Client: How does a small binder grip a site where greasy side chains sit among so many acids? My target is a DUF4375 domain-containing protein from Ruminococcus.

Target sequence: MAKYYLTKIIYNGLTYFLIWYSNDEDGFLLFDQQLLVFFSVEEANTFADKEHIIFEKGITVFDLSEIIELINNVEISQNCRILIDIWHFFSDLSKSLNEEFIGDYNDEEIIDIYNKLFYGSNLELLKNEEYHPSFNVDEKHKCWEIFESGLSILNKYLNDDFSMK

Starting minibinder: MKKYPYDIEANFLYYLFRDSKIKKESSEVIAKRFIGLLEKKEGLSPKEAKEKLLKIIKKRREFLDSLFSSSFLIKRMKRLLDEVEKELKK

Predicted structure:
């Protein structure tokens, strides 16, 4: 049975709401092959009521303006958790939109960055020790490139029609 | 990844998340693979491997609960743990 998550994106001072679903495959709801975007919780709830969708409790919130600061403070476990969530957000989003997210590449450097973020999230501890990663200059650059790839995809489908409403 | 050991008990949540969310494998497939890995690498019977896997799941869920975090990653991880546990108890 599919589960639906109301997702709030804060980007460039604007707020957007998307519907993230999880079943046999994860993804984002589309309408007529376009990303379904709402500009308020009320709009999203009205759609959900009409379509008989029940959101899981809570709203998932990502402030995408914070990505650079999160990368610069990657040693903080909560920042790694947020970055991993945003990574999976872009991965699921890009697959639903049939776009190519470089974070999905089978590339040793990309996988190493993902692993640092995942282990830095400290969801499980070895020998009761937390892992606090650090990125060198090249790793910070690559990490930003990965998230920039996701932002580029999102921008393509975040509707310029916002100003027409 | 050469930096991180491929020990399923030590890196359980990493492999669980990778197999489910990156490889897009069902909980049934993941549960069977994890049991097989434990049988082969530790010389366990299928029953012993299942019991060990259930203990790993319990420990990981207890740790995630102790973090007092509402992050989406933790919410998704807890759901994956529940789904694998359900498959093991069939």
């Amino acid at each position: 049975m599919a589960k639906y998550y109301l997702t709030k994106i804060i980007y460039n001072g604007l707020t957007y709401f998307l519907i993230w679903y999880s079943n046999d495959e994860d993804g984002f709801l589309l309408f007529d092959q376009q990303l379904l975007v709402f500009f308020s919780v009320e709009e999203a709830n009205t759609f959900a009521d009409k379509e008989h969708i029940i959101f899981e409790k809570g709203i998932t919130v990502f402030d995408l303006s914070e990505i650079i600061e999160l990368i610069n403070n990657v040693e903080i476990s909560q920042n790694c958790r947020i970055l991993i969530d945003i990574w999976h957000f872009f991965s699921d989003l890009s697959k639903s939109l049939n776009e190519e997210f470089i974070g999905d590449y089978n590339d040793e450097e990309i996988i190493d960055i993902y692993n640092k973020l995942f282990y830095g999230s400290n969801l499980e501890l070895l020998k009761n020790e937390e892992y606090h990663p650090s990125f060198n200059v090249d790793e910070k650059h690559k990490c930003w490139e990965i998230f920039e790839s996701g932002l580029s995809i999102l921008n393509k489908y975040l509707n310029d029609d916002f100003s027409m409403k | 990844m050469k930096k991180y050991p491929y020990d399923i008990e030590a890196n359980f949540l990493y492999y669980l998340f990778r197999d489910s969310k990156i490889k897009k494998e069902s909980s049934e497939v993941i549960a069977k693979r994890f049991i097989g890995l434990l049988e082969k690498k530790e010389g366990l019977s299928p029953k012993e491997a299942k019991e060990k896997l259930l203990k790993i799941i319990k420990k990981r869920r207890e740790f995630l609960d102790s973090l007092f975090s509402s992050s989406f990653l933790i919410k998704r991880m807890k759901r994956l743990l529940d789904e694998v546990e359900k498959e093991l108890k069939k």

Consultant: It has to cover aromatic and leucine side chains while giving nearby carboxylates water or polar partners. Every complex here is a computed model, and every binding outcome a prediction rather than a measurement. Each mutant is compared with the reference, the best design so far.

Client: What do Y14F, L64V, L67G and R76H do together?

Consultant: They bring a large predicted loss. Binder F14 keeps its packing but lacks the hydroxyl that bonded to target N115. V64 no longer reaches target L123, G67 makes no lasting contact, and H76 gives up salt bridges to target D26 and D92. The binder shifts, and the blame cannot be divided.

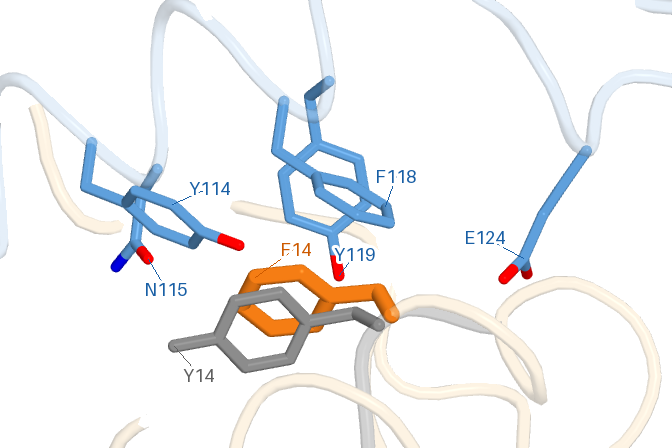
Y14F, with the old side chain gray, the new one orange, and target residues including N115, F118 and Y119 blue. Dashes in these pictures mark polar contacts in a single prediction; the text follows the consensus of the predictions, so the two can differ.

Client: And L13M, K21Y, F63W and R79E?

Consultant: That mutant is predicted to destabilize the complex greatly, and has no reliable placement. In the reference, binder L13 and F63 rest against target L123 and E124, K21 pairs with target D26, and R79 bonds to target Y5 and S22. Crowding or the lost charge pair could be responsible.

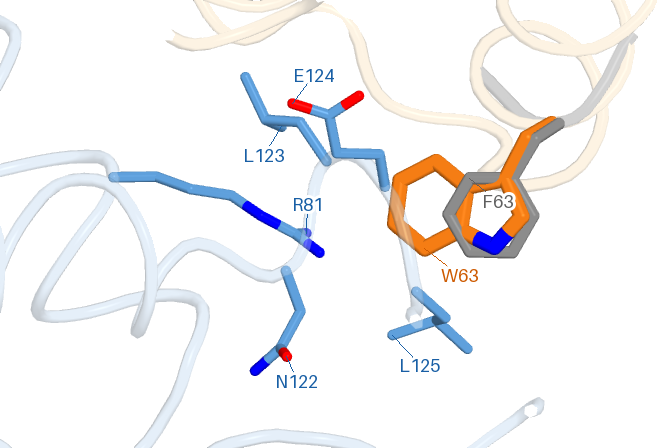
F63W laid onto the earlier design's pose, beside target L123, E124 and L125.

Client: Suppose only L13N and Y14F change?

Consultant: The predicted loss is again large, with no trustworthy binding geometry. Both positions begin the binder's first helix and bond to target E124 through the backbone. Polar asparagine is plausibly a poor replacement for leucine against target L123, though it isn't tested alone.

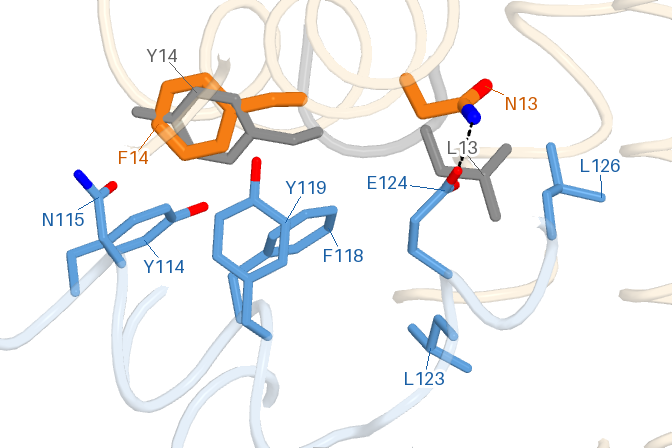
L13N and Y14F near target F118, Y119, L123 and E124.

Client: What about F12Y with F72N?

Consultant: The complex is predicted to be far less stable, and its arrangement is uncertain. Binder F12 contributed a backbone bond to target E124, while the F72 ring lay against target Y5, W20 and T60. I suspect a small amide covers that aromatic patch poorly.

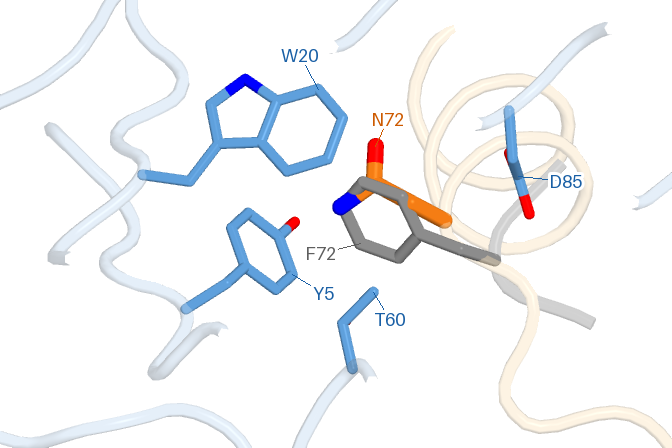
F72N with target Y5, W20, T60 and D85.

Client: How do M1Y, L13Y, F17Y and L67Q fare?

Consultant: They give a large predicted loss. Yet binder Y1 reaches target N115 and Y119, Y13 adds target F118, and Y17 and Q67 form hydrogen bonds to target H88 and R81. The binder also moves, losing its I22 contact with target Y114 and its K24 pairing with target D92. New contacts need not mean a better overall fit.

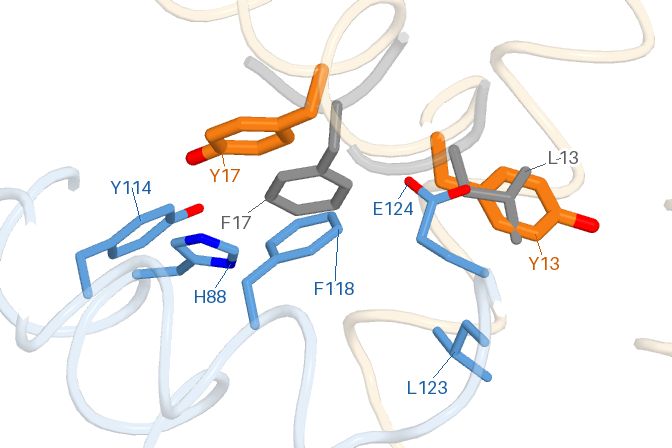
L13Y and F17Y beside target H88, F118, L123 and E124.

Client: Take I22D and F72I.

Consultant: These are predicted to destabilize the complex severely. Binder I72 still touches target Y5, W20 and T60 but loses the backbone bond to D85, and the pose changes. Binder D22 abandons target Y114, perhaps because a carboxylate is costly to bury against a ring.

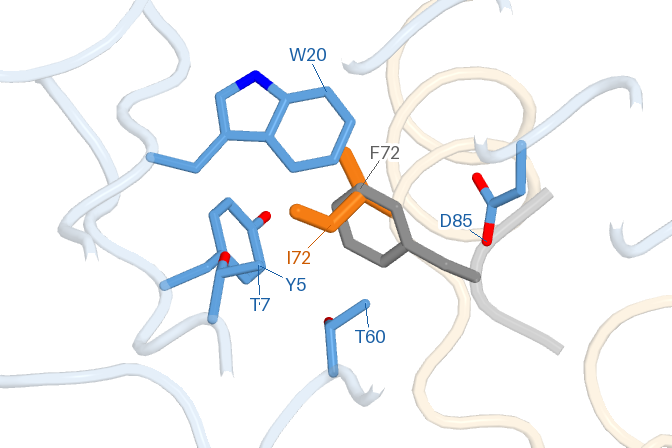
F72I among target Y5, W20, T60 and D85.

Client: What happens with N11K and F63M?

Consultant: A large loss is predicted. Binder K11 touches target Y119 without the asparagine's hydrogen bond, and M63 keeps target L123 and E124 but misses L125. As the binder repositions, its Y14 backbone also releases target E124. Both substitutions may loosen the hold around that loop.

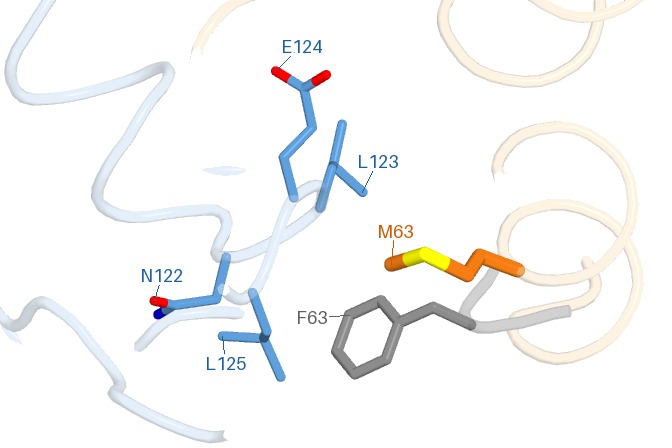
F63M next to target L123, E124 and L125.

Client: And R76W with R79Y, in the fourth helix?

Consultant: That is a predicted loss, though a less drastic one. Binder W76 trades salt bridges with target D26 and D92 for contact with S22. Y79 stays against target K3 but drops the hydrogen bonds to target Y5 and S22. These rings apparently fail to repay the lost polar interactions.

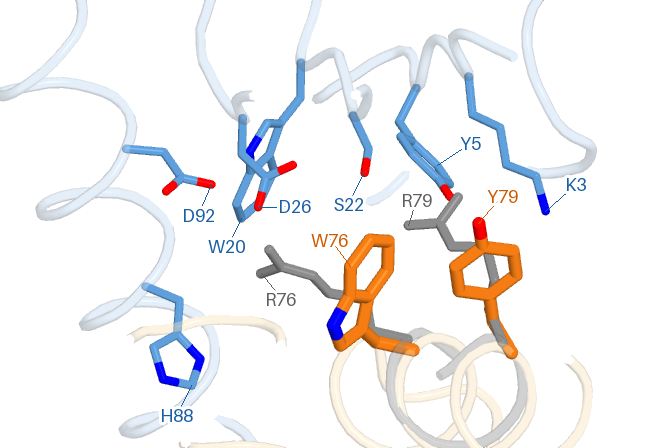
R76W and R79Y with target K3, Y5, S22, D26 and D92.

Client: What of K3R and R76K?

Consultant: They are predicted to stabilize the complex, and this mutant becomes the reference. Binder R3 leaves target D112 to lie against Y131. K76 keeps the bridge to target D26 and bonds to S22, while binder K21 takes over target D92 in a shifted pose. Retaining positive charge near those acids may help, but neither substitution is isolated.

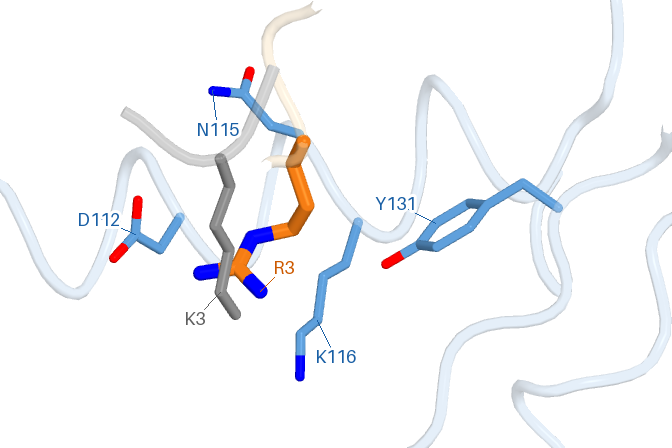
K3R, with the old binder laid onto the new pose, near target D112 and Y131.

Client: From there, what do A10K, Y14F, F17I and S70N give?

Consultant: A predicted gain, so all four carry forward. Binder N70, previously just grazing the target, now rests on G58 and makes a backbone bond to T60, while binder F72 reaches target F28 and F62. That may outweigh K10 leaving target L126, I17 retreating from H88, and F14 losing its bonds to N115 and E124. Y14F, seen in earlier losses, is evidently tolerable in this company.

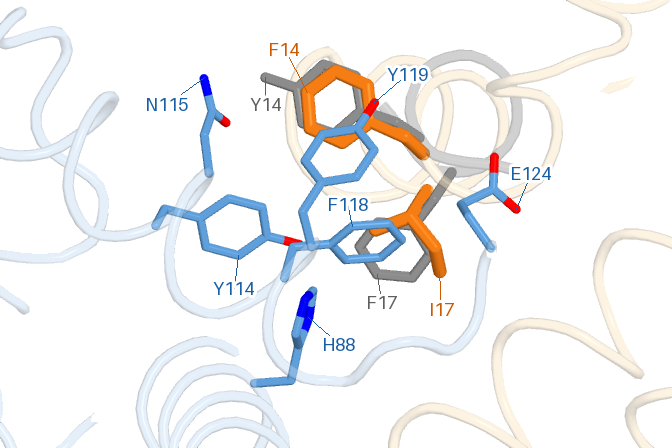
Y14F and F17I with target H88, N115, F118 and Y119.

Client: How about F72V and K76W?

Consultant: The prediction is a large loss. Binder F72 spanned target W20, F28, F62 and F89, whereas valine touches only W20 and T60 and loses the backbone bond to D85. W76 keeps the lysine's packing on target W20 and H88 but cannot pair with D26 or D92. Lost bulk and lost charge are both plausible causes.

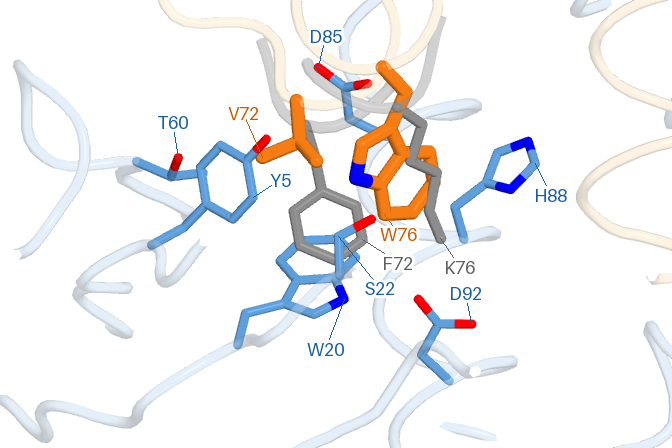
F72V and K76W near target W20, D85, H88 and D92.

Client: And K21R, V29E, F72I and K75L?

Consultant: Predicted stability is about unchanged, so the reference stays. Binder I72 retains target W20, F62, F89 and the D85 backbone bond. R21 switches from target D26 to D104, and L75 keeps target Y5 and W20 while shedding hydrogen bonds to G58 and T60. Position 29 stays off the interface.

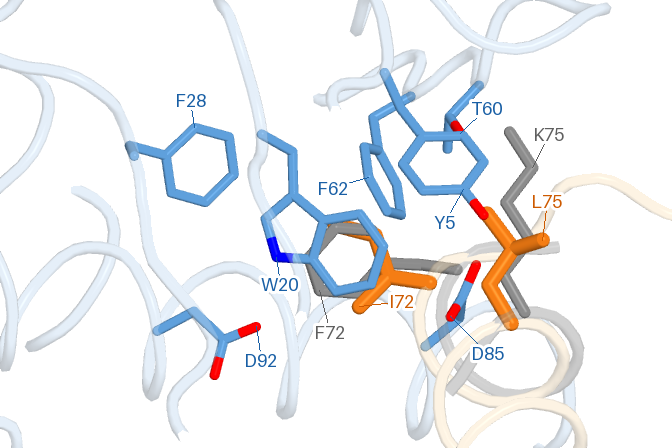
F72I and K75L with target Y5, W20, T60 and F62.

Client: What do K78L and R79E do?

Consultant: They are predicted to stabilize the complex, and both enter the reference. Binder R79 sat close to target K3, positive against positive. E79 packs there without that repulsion and hydrogen-bonds to target Y5 and S22. Position 78 has no lasting target contact either way, so I favor the charge reversal as the explanation, although L78 could support the helix and R79E also appeared in an earlier loss.

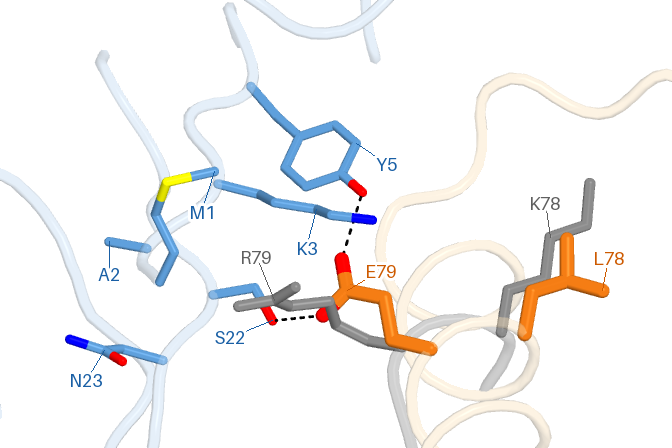
R79E and K78L beside target K3, Y5 and S22.

Client: What about R3K with F72I?

Consultant: No real change is predicted, and neither is kept. Binder position 3 has no persistent contact with either side chain. F72, by now against target Y5, W20, Y21, S22 and D26, gives way to an isoleucine on W20, T60, F62 and F89, with a backbone bond to D85. This patch seems to accept either shape here.

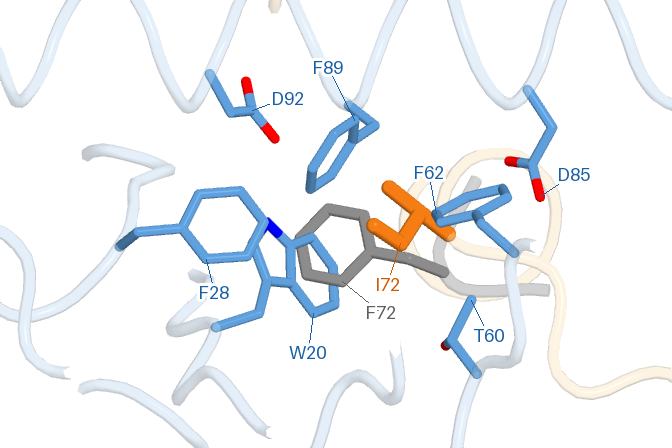
F72I among target W20, T60, F62, D85 and F89.

Client: And F12E with I74M?

Consultant: They are predicted to destabilize the complex greatly, leaving no dependable pose. Binder F12 bonded through its backbone to target E124, and I74 packed against target L123. An acid beside E124 might be repelled, or methionine might fit poorly, but the contacts cannot settle it.

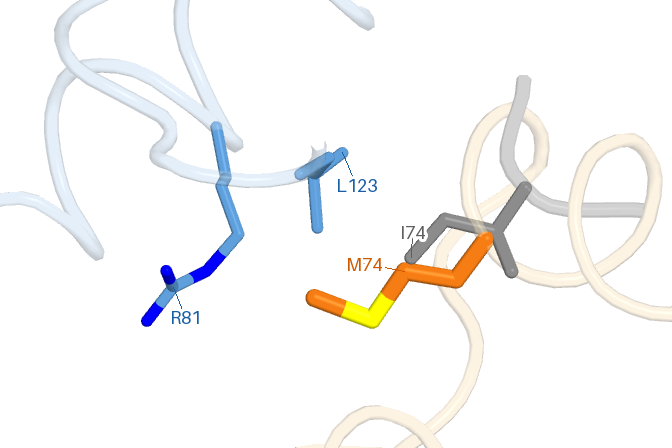
I74M beside target R81 and L123.

Client: Which design comes out best overall?

Consultant: The one carrying K3R, A10K, Y14F, F17I, S70N, R76K, K78L and R79E. It shows a large predicted gain over the start, with a confidently modeled interface.

Final sequence: MKRYPYDIEKNFLFYLIRDSKIKKESSEVIAKRFIGLLEKKEGLSPKEAKEKLLKIIKKRREFLDSLFSNSFLIKKMLELLDEVEKELKK

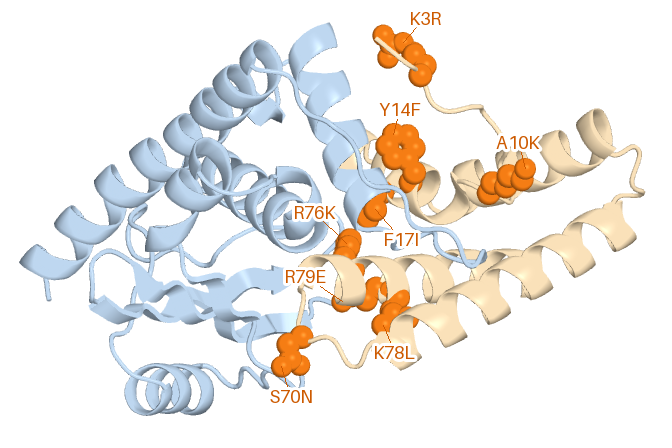
The final complex, target pale blue and binder pale orange, with side chains that differ from the start as orange spheres.

Client: So what does this target want from a binder?

Consultant: The predictions favor hydrophobic cover around target F118 and the L123 loop, supplied by binder L13, F14, I17, F63, I74 and M77. The backbone of binder positions 12 to 14 and the R60 side chain hold target E124, while binder N11 bonds to target Y119.

Across the site, they favor phenylalanine or isoleucine at binder 72 against target W20, with binder N70, S71 and L73 bonding to target T60 and D85. Lysines at binder 21 and 76 suit target D26 and D92, and glutamate at 79 suits the neighborhood of target K3.

They disfavor mutants with a small or polar residue at binder 72, an uncharged ring at 76, or replacements at 12, 13 or 63. Those substitutions always came with others, so each warning remains an inference.